# A helical minibinder against a Paenibacillus WXG100 protein

The binder covered a long, mostly hydrophobic surface formed by the helices of a Paenibacillus WXG100 family type VII secretion target and the loop between them. Every structure and effect described here came from prediction, and none was measured.

Target sequence: MATPKVTLDYEGLKKQAGVILKQKTDFDTLIKNVKTTTLNLNQVWDDAAAKNFTEKVNAMDKTFTQFSEALKGLGDHMNNVSDKYKELSLAVIKAQSGF

Starting binder, 94 residues: MSEAEKAVELFADFLEEALNSKGLNPEAVAILEEVFFSMYDAAVKVRRTIEDVPDLDDDDLEAVLDFVRAVEELSARRARVLRKLRRNVERRAS

The two are predicted to dock like this:
């Protein structure tokens, strides 16, 4: 079935693109905070497991980077699609005002 | 194996280590809970933002969904393990 349930206008899509791009920025900050927080973990948890957790978080750097870049790419694509919807909407309005 | 699936395995390994740890304390459990819940919260917010977006046939959308799905799969089961750890530690501290 086609997806008629998703009918964001170009302004709605533009708004969601902005949210995604902010979520990309917020995620980058979150990961920096997580890494700092894992250092605090090593201060309060005297066990090899605390160091192992820190190493596992650091080993996930590629995964985190790929997600962050995907959020940026998605937000940029949503903006491009929104701009195209706006152009089509303006073209339809212009056509309706002529003969 | 996807990077998101590797993350699932890394977290599973860590949680088993934590269950067997003798140095665990309430502050360490609180820190772990904060890390896990902040990752889950970020993933849920992204999912809610994209639920209304049309199918863009976009590799970045697919990569986003893969990561979100992996974090969501971890969350309820791993949150349960962390709550068990917290209860065990608090019982020892009383």
């Amino acid at each position: 079935m086609a997806t008629p349930k998703v009918t964001l206008d170009y302004e709605g899509l533009k708004k969601q693109a902005g949210v995604i791009l902010k979520q990309k920025t917020d995620f980058d900050t979150l990961i920096k905070n997580v890494k700092t927080t894992t250092l605090n973990l090593n201060q309060v948890w005297d066990d090899a497991a605390a160091k192992n957790f820190t190493e596992k978080v650091n080993a996930m750097d590629k995964t985190f980077t790929q997600f962050s870049e995907a959020l940026k790419g998605l937000g940029d694509h949503m903006n491009n699609v929104s701009d195209k919807y706006k152009e089509l909407s303006l073209a339809v309005i212009k056509a309706q005002s002529g003969f | 194996m996807s990077e998101a699936e590797k993350a699932v395995e890394l977290f599973a390994d860590f949680l088993e280590e934590a269950l067997n740890s003798k140095g665990l304390n309430p502050e360490a459990v609180a820190i772990l809970e904060e890390v896990f819940f902040s990752m889950y919260d970020a993933a849920v917010k992204v999912r809610r933002t994209i639920e209304d977006v049309p199918d863009l046939d976009d590799d970045d959308l697919e990569a986003v969904l893969d990561f979100v799905r992996a974090v969501e799969e971890l969350s309820a089961r791993r949150a349960r393990v962390l709550r068990k750890l917290r209860r065990n530690v608090e019982r020892r501290a009383s």

The binder's first helix lay along the target from T63 to W45, its second ran back from V44 to Q16, and its third crossed the region around F67 and L74. Each candidate was compared with the reference, the best design up to that point.

## F14->L

The predicted effect of F14->L was negative. In the binder's first helix, F14 had reached target W45, A49, F53 and K56, whereas leucine kept only F53 and K56. The smaller side chain probably could not span this patch as the ring did, and the starting design remained the reference.

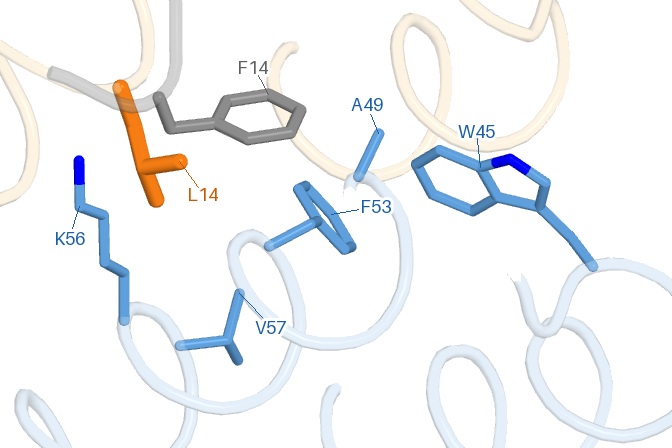
F14->L beside target W45, A49, F53, K56 and V57, with the old side chain gray, the new one orange and target residues blue. Only one of the repeated predictions is pictured each time, with dashes for its possible hydrogen bonds; the text counts only contacts that most of the models share.

## A4->P/L24->I/M39->L/F67->Y

Computed binding went up with A4->P/L24->I/M39->L/F67->Y, and this candidate became the reference. Binder position 4 still only grazed target T63, I24 kept the loop against target W45, and L39 stayed on target F64. In the third helix, Y67 retained target F27, T63 and F67 but lost F64. These similar contacts did not explain the gain, and no single mutation could be credited.

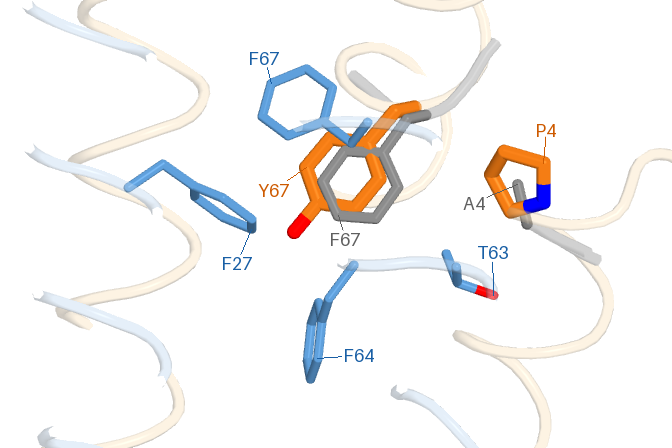
F67->Y and A4->P with target F27, T63, F64 and F67.

## F36->Y

F36->Y was expected to enhance affinity and was carried forward. Both rings rested on target F53 from the binder's second helix, and no hydrogen bond to the target appeared for the new hydroxyl. Elsewhere, binder F14 gained target A49 and N52, and binder I31 regained T37, although other contacts were lost. The benefit may have come from a small change in how the helices settled.

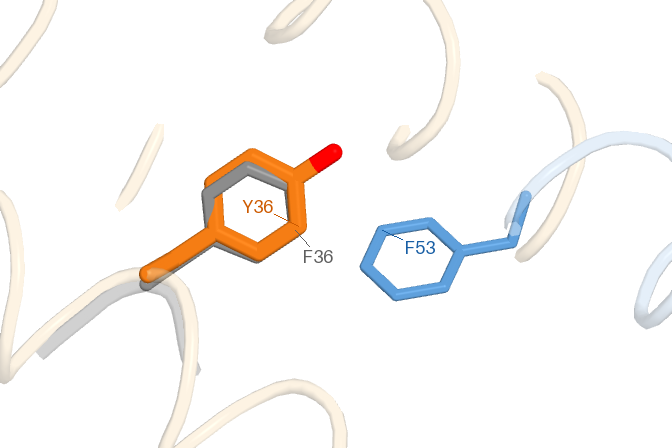
F36->Y next to target F53.

## E3->S

With E3->S, computed binding stayed about level, so the reference was kept. Near the binder's N terminus, E3 had formed a salt bridge with target K62, while serine made no lasting contact. Charge pairs at the edge of an interface compete with water, which may be why this one seemed dispensable.

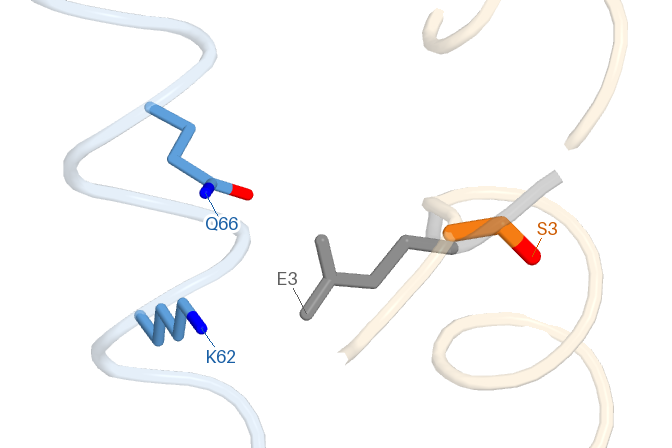
E3->S near target K62 and Q66.

## Y67->F

The predicted effect of Y67->F was neutral, and tyrosine stayed. Phenylalanine kept the contacts with target T63 and F67 and added F27 and F64, to no evident benefit. Either ring apparently served here, suggesting that the hydroxyl was not what had improved the earlier combination.

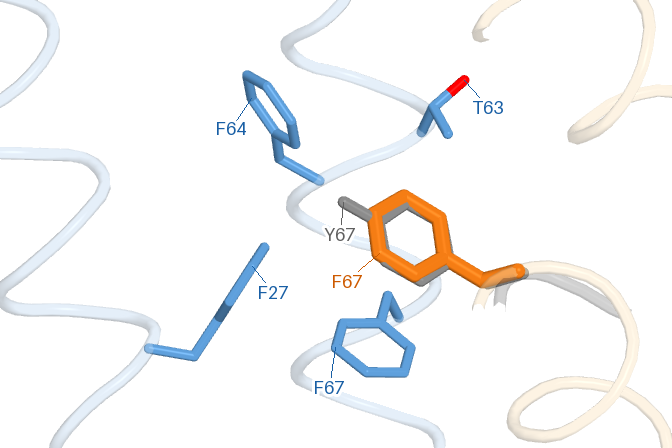
Y67->F among target F27, T63, F64 and F67.

## F14->Y/E17->R/L56->M/L61->W

Computed binding fell sharply with F14->Y/E17->R/L56->M/L61->W. The complex could not be modelled reliably, so the new contacts were unknown. In the reference, binder F14 had covered the target patch around W45 and F53, and E17 had hydrogen-bonded to target N52. Binder L56 had touched target H77 and V81, and L61 had met L74. Added bulk or the charge reversal could have been responsible, but the mutations were not separated.

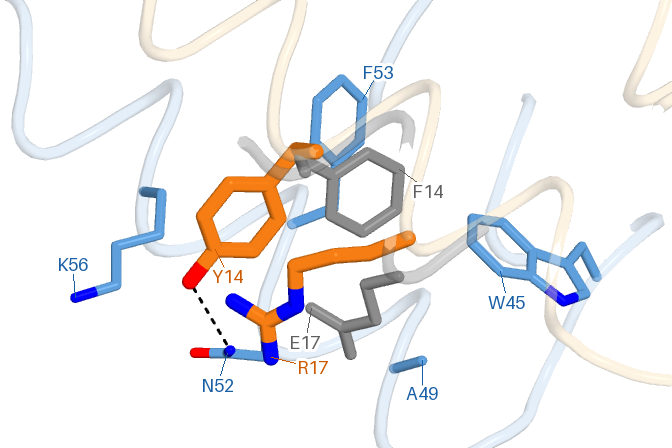
F14->Y and E17->R with target W45, A49, N52, F53 and K56.

## V71->L

V71->L was expected to reduce affinity greatly. Valine, in the binder's third helix, had made no persistent target contact, while leucine reached target F67. Meanwhile, binder F14 lost target N52, L39 lost L30, and I50 lost I20. The longer side chain may have pushed the helices out of their fit, although these changes did not clearly account for so large a drop.

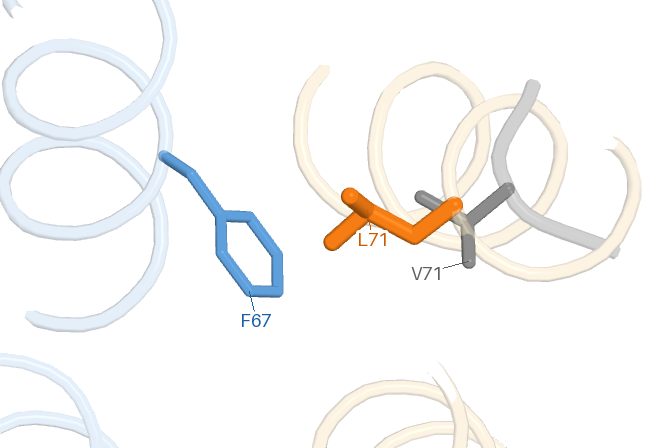
V71->L beside target F67.

## P4->E/L10->E/E17->Q/L56->E

The predicted effect of P4->E/L10->E/E17->Q/L56->E was strongly negative. The binder shifted on the target, and none of the new side chains held a contact. The hydrogen bond from binder position 17 to target N52 disappeared, as did the hold of position 56 on target H77 and V81. Binder F11 also left target F53 and K56. Replacing nonpolar residues with glutamates may have disfavored the original pose, though no one mutation could be blamed.

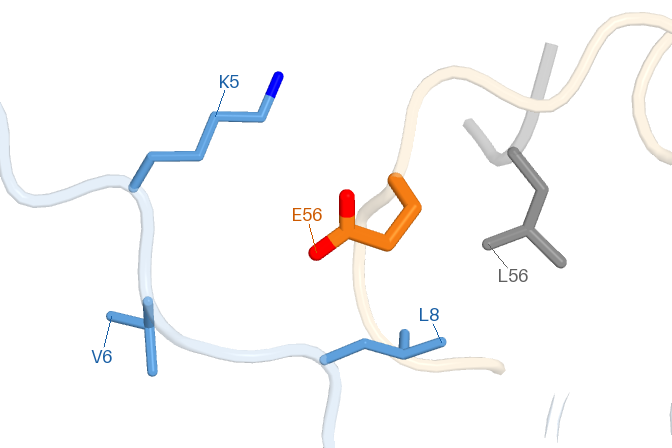
L56->E near target K5, V6 and L8, with the old binder laid onto the new pose.

## F14->K/I24->V/S38->A/V64->I

For F14->K/I24->V/S38->A/V64->I, computed binding dropped steeply, and no dependable placement of the binder emerged. Binder I24 had leaned on target W45, S38 had brushed L30, and V64 had sat against F67, A70 and L71. Lysine at 14 was the most drastic change, putting a positive charge where a ring had lain against target aromatics and K56. That made it a plausible but unproven cause.

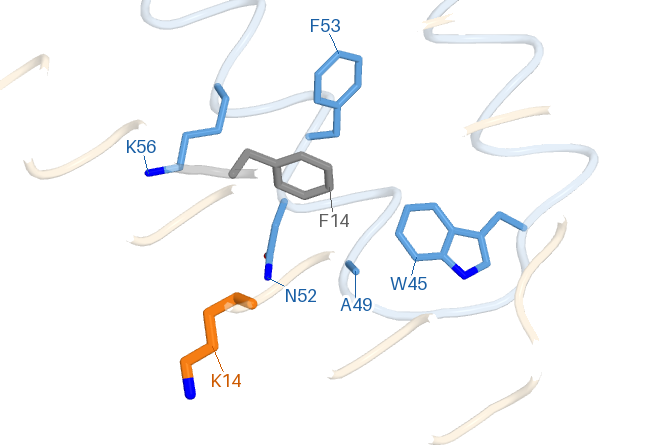
F14->K with target W45, A49, N52, F53 and K56, the variant laid onto the earlier design's pose.

## F11->Y

F11->Y had a large negative predicted effect. From the binder's first helix, F11 had nestled among target F53, K56, V57 and M60, but tyrosine kept only M60. This largely nonpolar site seemed to need a close fit, with little room for a hydroxyl and perhaps no partner to repay its loss of water.

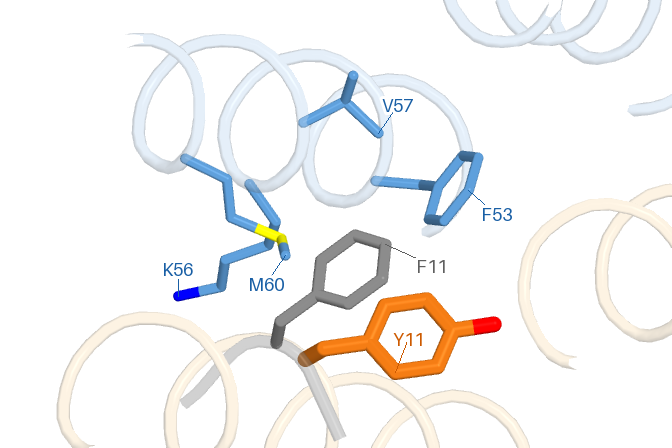
F11->Y at target F53, K56, V57 and M60.

## Y67->V

A substantial loss of affinity was expected from Y67->V. Valine in the binder's third helix still touched target F67 but no longer reached T63. Since phenylalanine and tyrosine had performed alike, the position appeared to need the breadth of a ring. Valine's weaker preference for helices may have added to the cost.

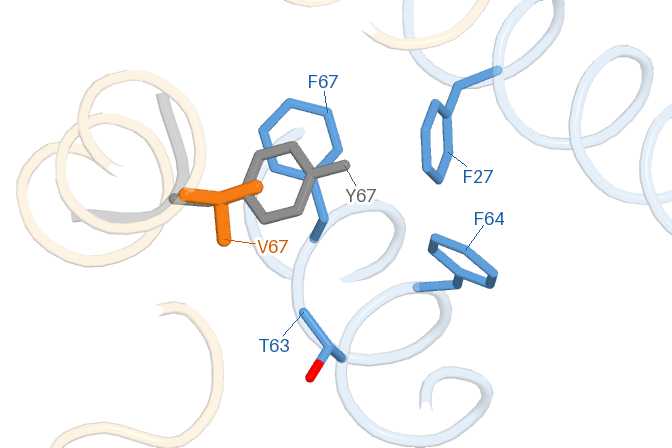
Y67->V with target F27, T63, F64 and F67.

## P4->T

P4->T left computed binding essentially unchanged, and proline was retained. At the start of the binder's first helix, proline had skimmed target T63, and threonine made similarly light contact with T63 and Q66. The position was probably too peripheral for this exchange to matter.

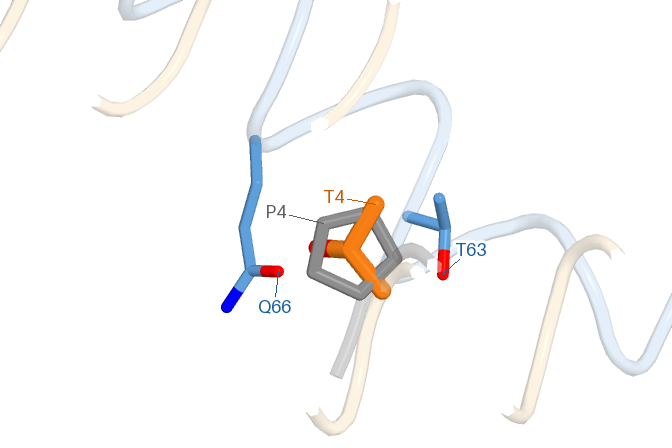
P4->T near target T63 and Q66.

## I50->V

No clear change in affinity was expected from I50->V, so the reference stood. At the end of the binder's second helix, isoleucine had rested against target I20, while valine only brushed I20 and L74. The site seemed to tolerate losing a carbon from a branched, nonpolar side chain.

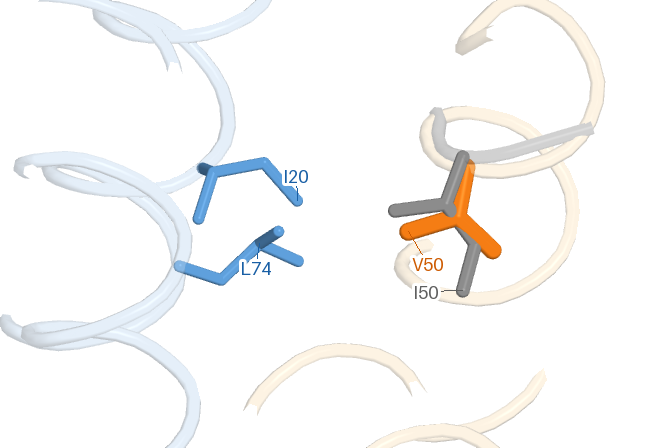
I50->V with target I20 and L74.

## A7->M/V35->T/S38->I/V46->T

Computed binding went down with A7->M/V35->T/S38->I/V46->T. Binder M7 added target M60, and I38 sat more firmly on target L30. However, T35 lost target T37 and F53 and scarcely met V34, while T46 traded nonpolar contact with target Q23, F67 and L71 for a hydrogen bond to Q23. Making both valines polar may have outweighed the added packing, although neither was tested alone.

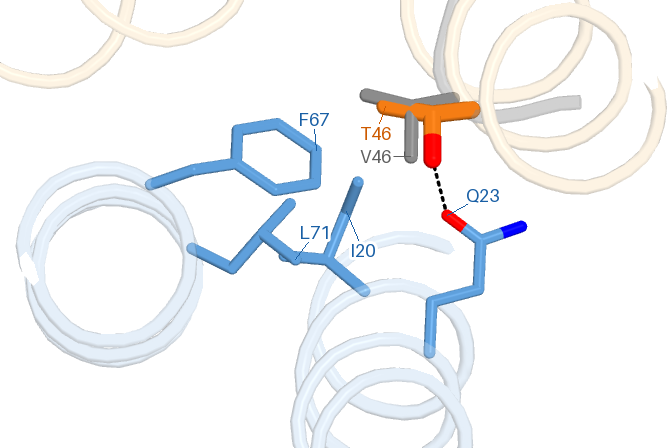
V46->T among target I20, Q23, F67 and L71.

## F11->V

F11->V was expected to reduce affinity severely. Valine withdrew from target F53, K56 and V57 and only grazed M60, and binder F14 and E17 both lost packing against target N52. Taken with the tyrosine result, this suggested a site matched to phenylalanine, which valine underfilled and a hydroxyl disturbed.

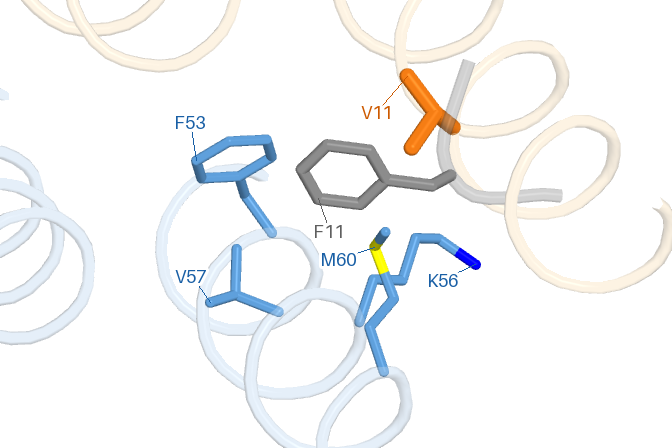
F11->V at target F53, K56, V57 and M60.

## I31->V/Y36->L/K45->R/D58->S

The predicted effect of I31->V/Y36->L/K45->R/D58->S was negative. Binder V31 kept target T37 and L41 but lost N40, L36 no longer held target F53, and S58 made only faint contact with target H77. Binder R45 preserved the backbone hydrogen bond to target Q23. The shorter side chains probably thinned the interface, but their separate contributions were unknown.

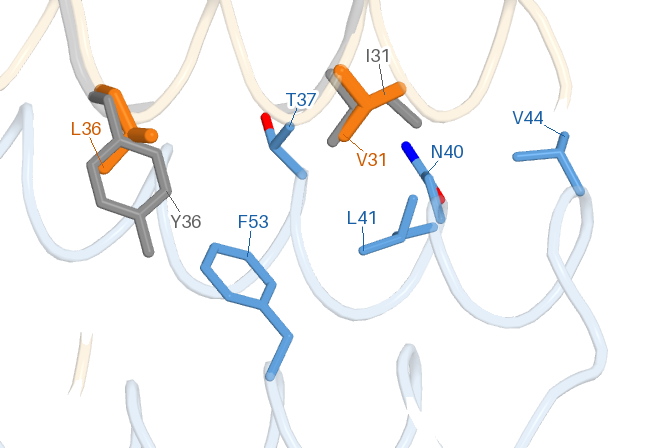
I31->V and Y36->L with target T37, N40, L41, V44 and F53.

## The resulting design

The best design carried A4->P/L24->I/F36->Y/M39->L/F67->Y. Its computed binding was far above that of the start, and its interface was predicted with confidence.

Final sequence: MSEPEKAVELFADFLEEALNSKGINPEAVAILEEVYFSLYDAAVKVRRTIEDVPDLDDDDLEAVLDYVRAVEELSARRARVLRKLRRNVERRAS

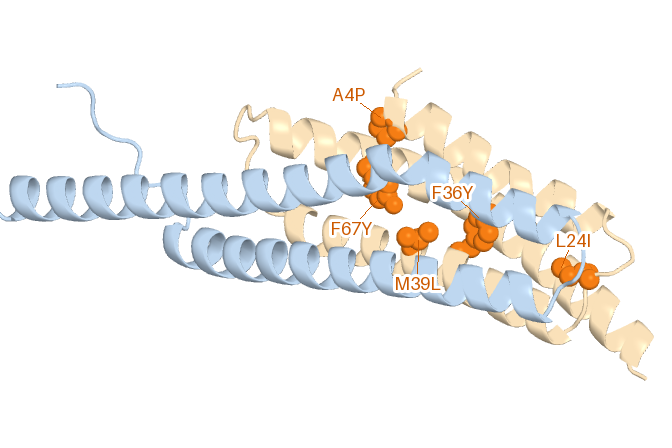
The final complex, with the target pale blue, the binder pale orange and side chains that differ from the start as orange spheres.

## What this target wants

The predictions favored aromatic side chains around target F53: phenylalanine at binder 11, reaching V57 and M60, phenylalanine at 14, reaching W45, and tyrosine at 36. Binder 67 needed a ring, either phenylalanine or tyrosine, against target T63 and F67.

Aliphatic residues at binder 24, 31, 35, 39, 46, 56, 61 and 64 covered much of the remaining surface, supported by hydrogen bonds from binder E17 to target N52 and from T49 to Q16 and Q23. These positions were changed only in combination or not at all, so their individual needs were less certain. Binder 3, 4 and 50 tolerated the single mutations tried.

The predictions argued against shrinking the rings at binder 11, 14 or 67, adding a hydroxyl at 11, or enlarging V71 to leucine. More tentatively, they disfavored polar or charged replacements along the nonpolar face. Across the run, a new contact alone was no assurance of better computed binding.